Edits to an antibody Fv against a bacterial ester cyclase

The target is a bacterial ester cyclase: MTQLRDFATRYTAAWCSQDAANVQKFFAPSGSLMINGGTSSVGRSAITQAAQGFMTAFPDLKVYMDDLVETQGKILYHWTFEGTHSETGKRVRISGFESWRIGDDGLIAESLGNFDAADLERQIKGANS

The starting antibody Fv, with residues numbered sequentially along each chain, is: VH: QVQLVQSGAEVKKPGASVKVSCKASGYTFTNYILNWMRQAPGQGLEWMGWITPLSGDTTYADKFQGRVTFTLDTSISTAYMELSRLRSDDTAVYYCARNFGHPFIPAASKWGQGTLVTVSS VL: DVVMTQSPLSLPVTLGQPASISCRSSQSLVLSNGLSYLHWYLQKPGQSPQLLIYLASYQFWGVPDRFSGSGSGTDFTLKISRVEAEDVGVYYCMQTLQDPQTFGQGTKLEIK

In silico complex, binder last:
């Protein structure tokens, strides 16, 4: 758990770094990221592009690790992110998780992300006060 | 202001190629996916594919695979679409269109003014 | 390919009256995230298309409140609560879930 928590702490910092290439380094070369059951990003280039999507939408993106839970051979990485939407100027705050499968190389082989996407859209439009 | 300014109208003969440019301004060029679309006279819109300027990765609609090439010159924030072996049914207005800022919604919001390409013998 | 079918293809409307445009997809556009990857565009005469509605029901910024979208899965509707002269043009639905991304045939809205 200590090595895993250090890994997750560095992963969190990569998402805060404003450099999407720092995120892909935590994935196996053939690793995958799927967010909310959407299109799967397979391979480090696709994962960089997915991370860039978040950083483009929220240039001041900050991510917090809320919890790290090991269960049934998977790791649940609980997070909160906040940022200002680059086009609407609205502030958002969203919590969610990633379910990780860690490969033999100690890198993420598969990440399944989940958060309330409808709530994100509502906040981007400025429904929160 | 986000702007996409395309090259001027072109007249081509069947069998030739055309290269349409799309110059971007008012945003960080490599941060947004660019689509290419076309619209034949009096007809609807057709998606041709997209390019990811950060990586240079391309996706082409199957209909255009083997005839279309998307390229970039990031030093001047410009995208290019080249269509080869032109036929008269390639006569259309060609558009570049940028997705809006969202983590993973593939929807274009800002469109260039369009480039009329006429293919006639 | 996902086929997008709009109805009506021609829509004459009296100024100030509501208008409604239907779009049907040949395959479901909803993912497990609950979002439908269906968008609405308006192409005014002589202009490039402009985005009105994204993800079936979210109004794009700067778009007048009289435009609204609804539906999920395979059946979608764009509504204009009170048609204005500037609303004239061709309306397209577009799906972006599957490649190739595809448009409906268009609905030409005219003032009668």
């Amino acid at each position: 758990m200590t090595q895993l928590r250090d890994f997750a702490t560095r992963y969190t910092a990569a998402w805060c770094s404003q450099d999407a290439a720092n995120v892909q380094k935590f994935f196996a070369p053939s690793g995958s990221l799927m967010i909310n059951g959407g299109t799967s990003s397979v391979g480090r280039s696709a994962i960089t592009q997915a991370a860039q999507g978040f950083m483009t939408a929220f240039p001041d993106l900050k991510v917090y690790m809320d919890d790290l839970v090991e269960t049934q051979g998977k790791i649940l990485y609980h997070w909160t992110f906040e940022g200002t939407h680059s086009e609407t100027g609205k502030r958002v705050r969203i919590s969610g998780f990633e379910s990780w499968r860690i490969g033999d190389d100690g890198l993420i082989a598969e990440s399944l992300g989940n958060f309330d996407a409808a709530d994100l859209e509502r906040q981007i439009k400025g429904a929160n006060s | 202001q986000v702007q996409l300014v395309q090259s001027g109208a072109e007249v081509k003969k069947p069998g030739a190629s055309v290269k349409v440019s799309c110059k971007a301004s008012g945003y960080t060029f490599t941060n947004y996916i660019l689509n290419w679309m076309r619209q034949a006279p009096g007809q609807g819109l057709e998606w041709m594919g997209w390019i990811t300027p950060l990586s240079g990765d391309t996706t082409y609609a199957d209909k255009f695979q083997g005839r279309v090439t998307f390229t970039l010159d990031t030093s001047i924030s410009t995208a290019y679409m080249e269509l080869s072996r032109l036929r008269s049914d390639d006569t259309a207005v060609y558009y570049c269109a940028r997705n809006f800022g969202h983590p993973f919604i593939p929807a274009a919001s800002k469109w260039g003014q369009g480039t009329l390409v006429t293919v006639s013998s | 390919d996902v086929v997008m079918t709009q109805s009506p293809l021609s829509l004459p409307v009296t100024l100030g009256q509501p208008a409604s445009i239907s779009c049907r997809s040949s395959q479901s556009l909803v993912l497990s995230n609950g979002l439908s990857y269906l968008h609405w565009y308006l192409q005014k005469p002589g202009q490039s298309p402009q985005l009105l509605i994204y993800l079936a029901s979210y109004q794009f910024w700067g778009v007048p409140d009289r435009f609204s979208g609804s539906g999920s899965g395979t059946d979608f509707t764009l509504k204009i609560s009170r048609v204005e002269a500037e609303d004239v043009g061709v309306y397209y639905c577009m799906q972006t879930l599957q490649d190739p991304q595809t448009f409906g045939q268009g609905t030409k809205l005219e003032i009668k």

All structures and binding effects described here are computed predictions, and none is a measurement.

The first design makes the edit heavy L54→I in CDR-H2, where the leucine rests against target Q49 and Q52. In the prediction it looks like neither a better nor a worse binder than the start, which remains the working design. Isoleucine keeps only the contact with Q52, suggesting that this position gains little from touching Q49.

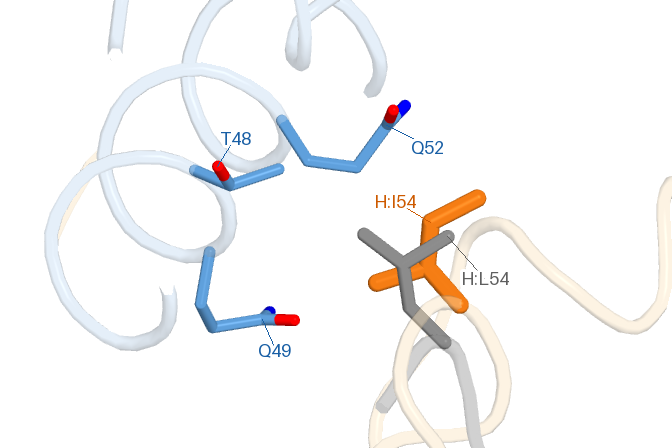
Heavy L54→I is shown near target T48, Q49 and Q52, with the old side chain gray, the new one orange and the target's residues blue. In every panel, a dashed line is a polar contact in that particular model; the text goes by what most predictions agree on, which may be fewer bonds.

Next come light Q59→Y and W61→R in CDR-L2. The glutamine has a backbone hydrogen bond with target K125, and the tryptophan lies against target H85, E87 and T88. The predicted effect on binding is strongly unfavorable, and both edits are dropped. No reliable bound structure emerges. Arginine could in principle pair with E87 but may be a poor substitute for a broad ring, although either edit could be responsible.

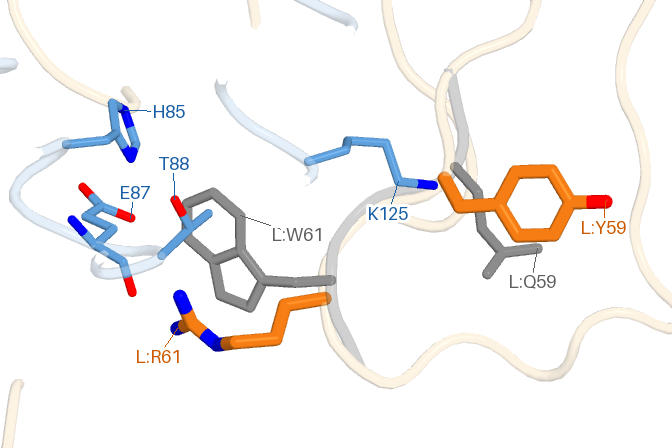
Light W61→R and Q59→Y are laid onto the earlier pose beside target H85, E87, T88 and K125.

Heavy P103→I changes a CDR-H3 proline that nestles against target F54 and A57. Relative to the working design, predicted affinity falls sharply, so proline stays. The variant's placement is uncertain. Since isoleucine is also nonpolar, proline's compact shape or its restraint on the backbone probably matters.

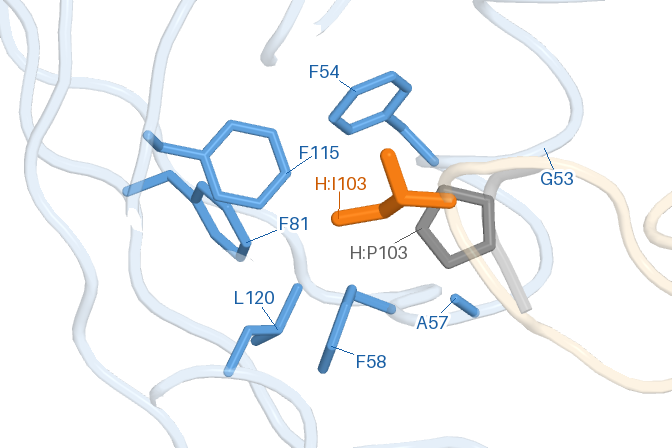
Heavy P103→I is shown among target residues including F54, A57 and F58.

Heavy H102→K replaces the neighboring histidine, which touches target E121 and hydrogen-bonds to it. This sequence is expected to bind far more loosely and is set aside, with no dependable structure to inspect. A positive charge facing glutamate sounds attractive, but the site may need the geometry of the histidine ring, which flexible lysine cannot copy.

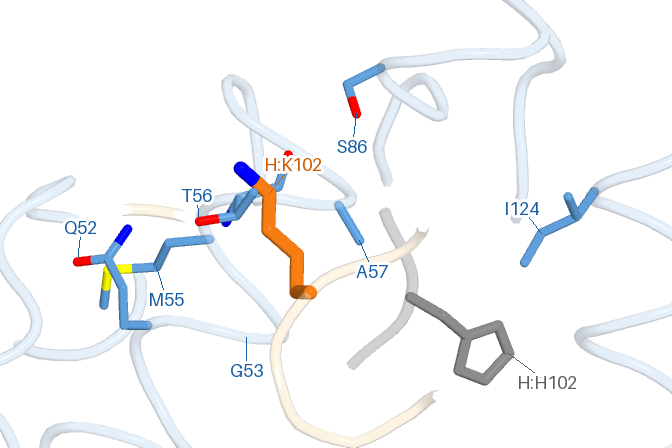
Heavy H102→K is overlaid on the earlier pose, with target T56, A57, S86 and I124 among the residues drawn.

Heavy P103→H puts an aromatic ring in place of the proline beside target F54 and A57. The modelled variant looks like a much worse binder than the working design and is not kept. Its contacts cannot be assigned, but a larger, more polar residue plausibly suits this nonpolar patch poorly and also frees the loop's backbone.

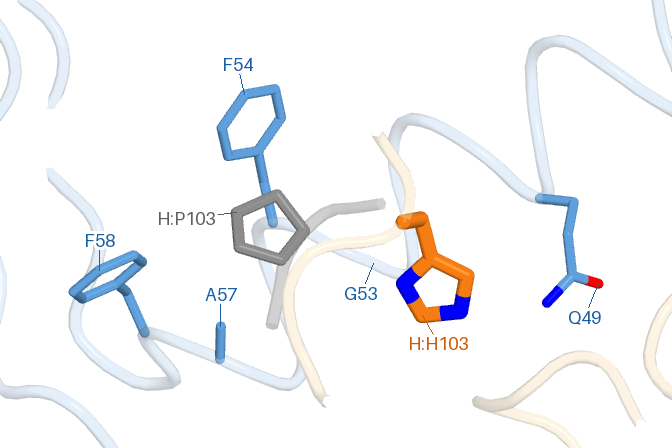
Heavy P103→H is shown with target Q49, G53, F54, A57 and F58.

Another design pairs heavy G101→Y in CDR-H3 with light S32→T in CDR-L1. The glycine makes backbone hydrogen bonds to target H85 and E87, while the serine only grazes target N36 and G37. The computed verdict is strongly unfavorable, and neither edit is retained. The complex has no trustworthy arrangement. Bulky tyrosine may crowd the interface, though its effect cannot be separated from the threonine's.

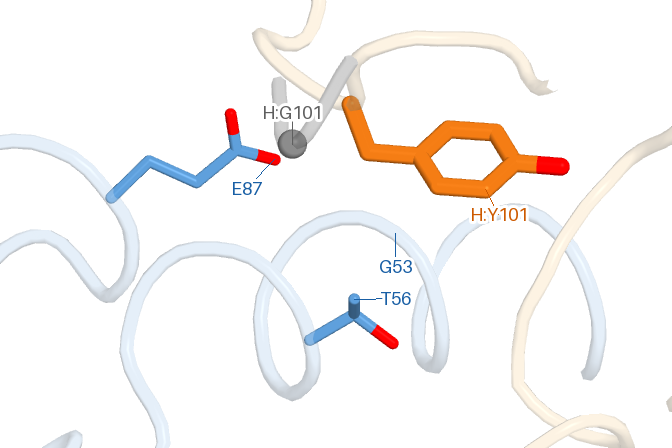
Heavy G101→Y is laid onto the earlier pose near target G53, T56 and E87.

Light Y54→F removes the hydroxyl from a framework tyrosine that contacts target E121 and hydrogen-bonds to it. Predicted affinity drops steeply, so tyrosine stays. Although the variant cannot be placed with confidence, the ring is unchanged, which points to the hydroxyl's bond with the carboxylate as the likely loss.

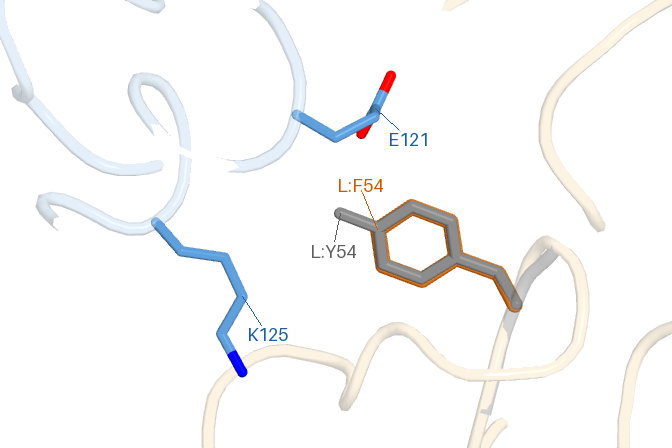
Light Y54→F is overlaid on the earlier pose beside target E121 and K125.

Light W61→L shrinks the side chain that covers target H85, E87 and T88. The sequence is predicted to bind much more loosely than the working design and is discarded. No clear binding mode emerges, but this single edit suggests that the patch needs tryptophan's broad surface as well as its hydrophobicity.

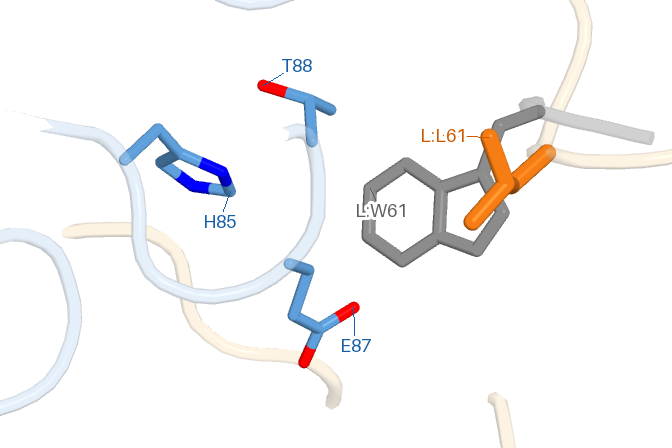
Light W61→L is shown with target H85, E87 and T88.

Heavy T52→H and light Y54→H alter a CDR-H2 threonine touching target Q49 and the tyrosine bonded to target E121. In the prediction this looks like a far worse binder, and the working design stands. The new contacts are unknown. Histidine may be too short to replace the tyrosine's bond, too large for the threonine's place, or both.

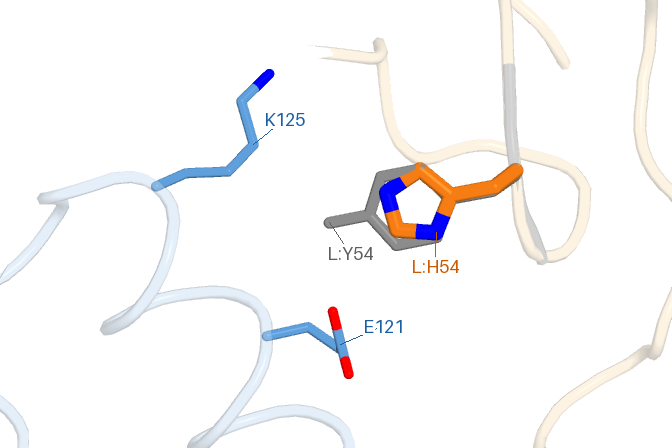
Light Y54→H is laid onto the earlier pose near target E121 and K125.

Heavy F104→Q comes with light Q59→W. The CDR-H3 phenylalanine sits against target I35 and F115, and light Q59 has its backbone bond with target K125. The predicted effect is strongly unfavorable, so the pair is dropped. With no reliable structure, a polar amide facing a hydrophobic patch is a reasonable suspect, but the added tryptophan may contribute.

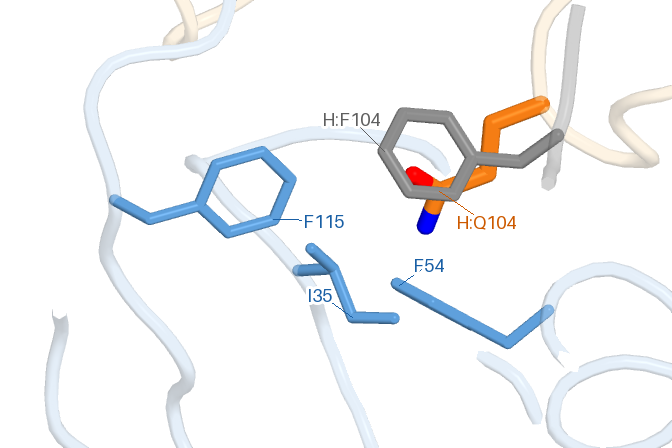
Heavy F104→Q is overlaid on the earlier pose beside target I35, F54 and F115.

Heavy N31→H changes a CDR-H1 asparagine that hydrogen-bonds to target Q52 and meets target T56 through both packing and a backbone bond. Predicted affinity increases, and this becomes the working design. Histidine keeps both interactions with T56 and lies against Q52 instead of bonding to it, while heavy P103 gains contact with target F58. The ring's added surface against the helix may be worth more than the lost hydrogen bond.

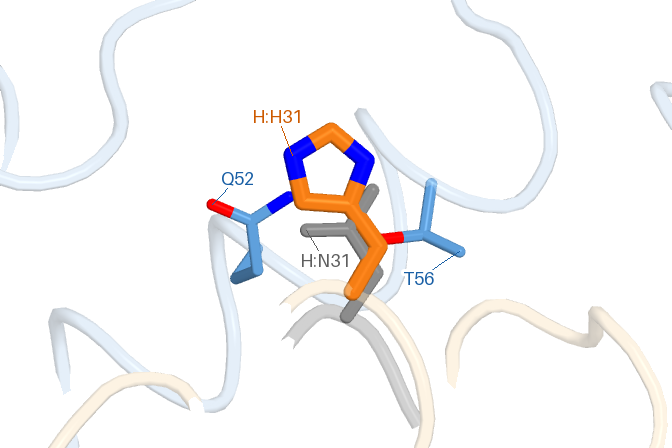
Heavy N31→H is shown with target Q52 and T56.

On that background, heavy G101→P replaces the glycine whose backbone bonds to target H85 and E87. The sequence is expected to bind more tightly, and the edit is carried forward. Proline, which has no backbone NH, loses the bond to E87 but keeps the one to H85 and fits against target T56, A57, H85 and E87. Heavy L54 also picks up contact with target Q49. The small ring probably fills space where tyrosine may have been too big, and it may stiffen the loop.

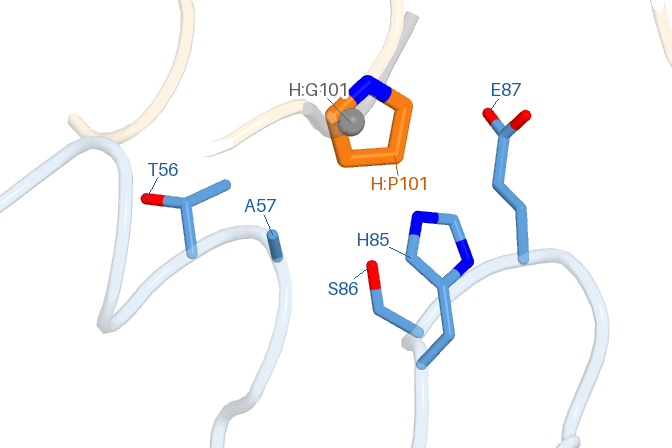
Heavy G101→P is shown with target T56, A57, H85, S86 and E87.

Heavy R98→Y and F104→I change the CDR-H3 arginine that forms a salt bridge with target E87 and the phenylalanine against target I35 and F115. The modelled variant looks like a much worse binder than the working design and is set aside. Tyrosine hydrogen-bonds to E87 without pairing its charge, and isoleucine holds F115 but loses I35. Either loss could explain the result.

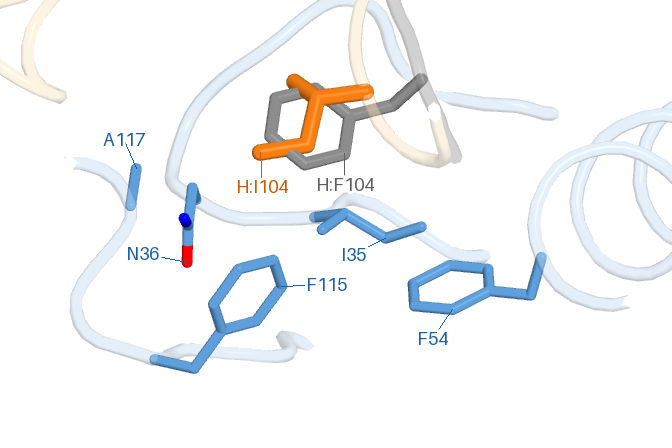
Heavy F104→I is shown with target I35, N36, F54, F115 and A117.

Light Y58→L replaces a CDR-L2 tyrosine resting on target E121. The computed effect on binding is neutral, and the working design keeps tyrosine. Leucine touches both E121 and target K125, so an aromatic ring seems unnecessary here.

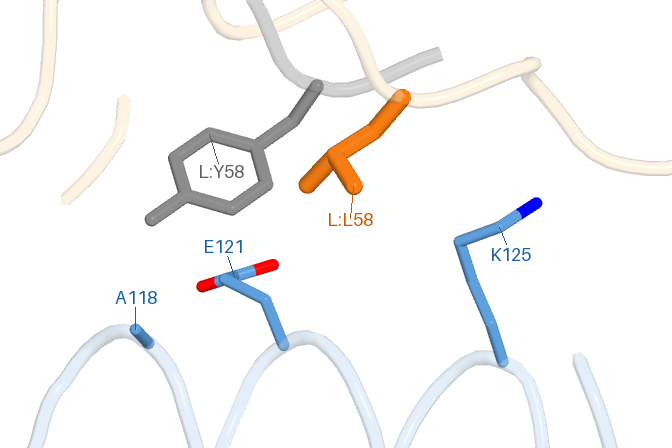
Light Y58→L is shown with target A118, E121 and K125.

Heavy T52→S and S55→V both lie in CDR-H2, where the threonine leans on target Q49 and the serine just brushes target S45 and Q49. Predicted affinity rises, and both edits join the working design. Heavy S52 now hydrogen-bonds to Q49, and heavy V55 meets target T48. Heavy I33 gains contact with Q49 as heavy L54 loses it, and light N33 loses its bond to the backbone of target N36. The new polar and nonpolar contacts plausibly improve the fit along the helix, but neither edit can be credited alone.

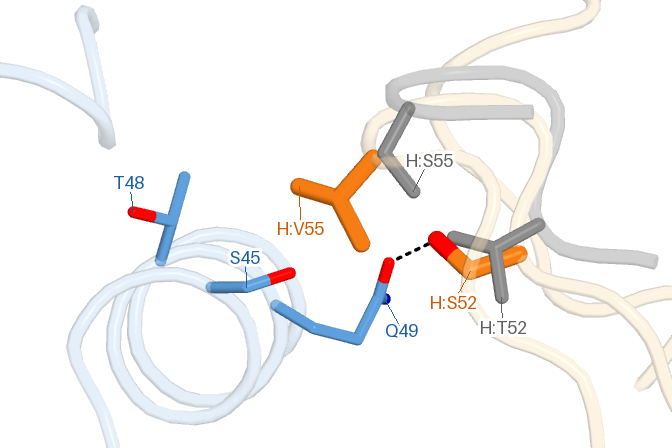
Heavy S55→V and T52→S are shown with target S45, T48 and Q49.

Heavy P103→V is combined with light L31→I in CDR-L1. The proline now lies against target F54 and F58, and the leucine against target G38. The sequence is predicted to bind more loosely than the working design and is not kept. Valine retains both phenylalanine contacts and adds target L120, while isoleucine only skims target N36 to G38. Light S32 gains a bond to the N36 backbone, and light W61 loses contact with target I124. Weaker light-chain packing or the loss of proline's rigidity may outweigh the gains.

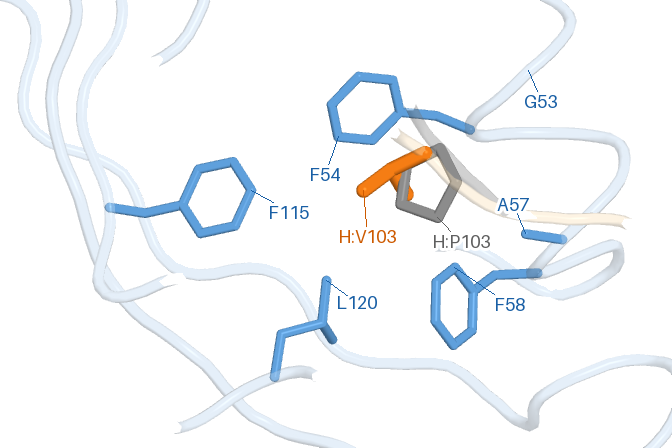
Heavy P103→V is shown among target residues including F54, F58 and L120.

Heavy F104→Y and light N33→L alter the ring against target I35 and F115 and a CDR-L1 asparagine touching target N36. In the prediction this looks like neither a better nor a worse binder, so the working design is unchanged. Tyrosine keeps the ring's contacts and adds packing and a hydrogen bond with N36, which leucine also touches. Heavy P103 reaches target L120, and light L31 reaches target G37. The contacts do not explain why these additions bring no gain.

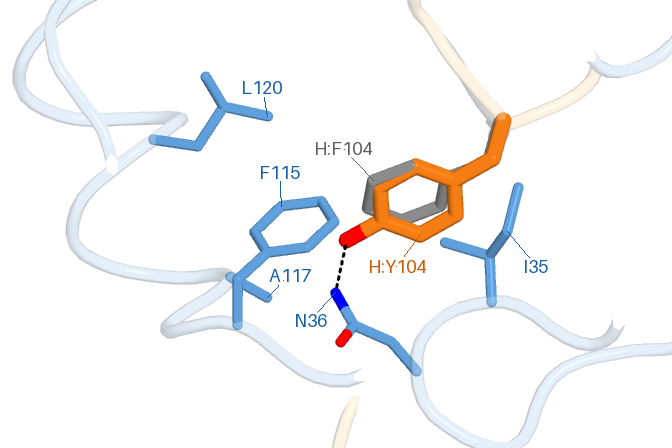
Heavy F104→Y is shown with target I35, N36, F115, A117 and L120.

The best design overall carries heavy N31→H, T52→S, S55→V and G101→P. It is predicted to bind far better than the start, and its interface is modelled with confidence.

Its sequence is: VH: QVQLVQSGAEVKKPGASVKVSCKASGYTFTHYILNWMRQAPGQGLEWMGWISPLVGDTTYADKFQGRVTFTLDTSISTAYMELSRLRSDDTAVYYCARNFPHPFIPAASKWGQGTLVTVSS VL: DVVMTQSPLSLPVTLGQPASISCRSSQSLVLSNGLSYLHWYLQKPGQSPQLLIYLASYQFWGVPDRFSGSGSGTDFTLKISRVEAEDVGVYYCMQTLQDPQTFGQGTKLEIK

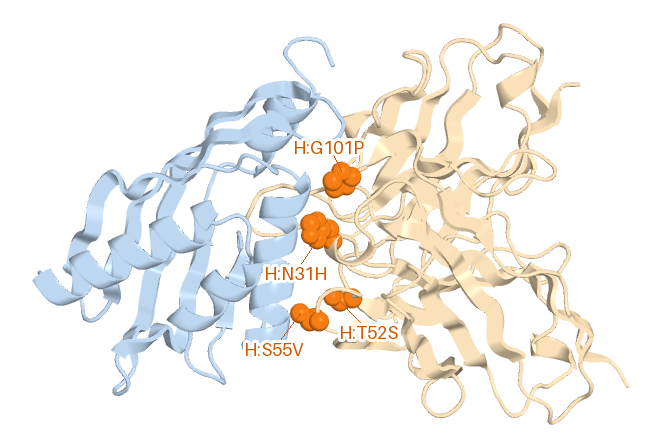
The whole final complex is shown with the target pale blue, the binder pale orange and the side chains that differ from the start as orange spheres.

Against this target, the predictions favor a compact, restrained CDR-H3, with proline at heavy 101 against target T56, A57 and E87, and proline at heavy 103 against target F54 and F58. They favor heavy H102 and light Y54 as hydrogen-bond partners for target E121, the broad ring of light W61 over target H85, E87 and T88, and histidine at heavy 31 against target Q52 and T56. Paired edits give less certain support to an aromatic ring at heavy 104 for target I35 and F115, the salt bridge from heavy R98 to target E87, and heavy S52 with V55 beside target Q49 and T48.

Heavy 54 and light 58 each tolerate another nonpolar side chain. The predictions argue against isoleucine or histidine at heavy 103, lysine at heavy 102, removing the hydroxyl at light 54 and shrinking light 61, and possibly against a large ring at heavy 101. At these positions, shape and hydrogen-bond geometry appear to count for more than simply matching charge or hydrophobicity.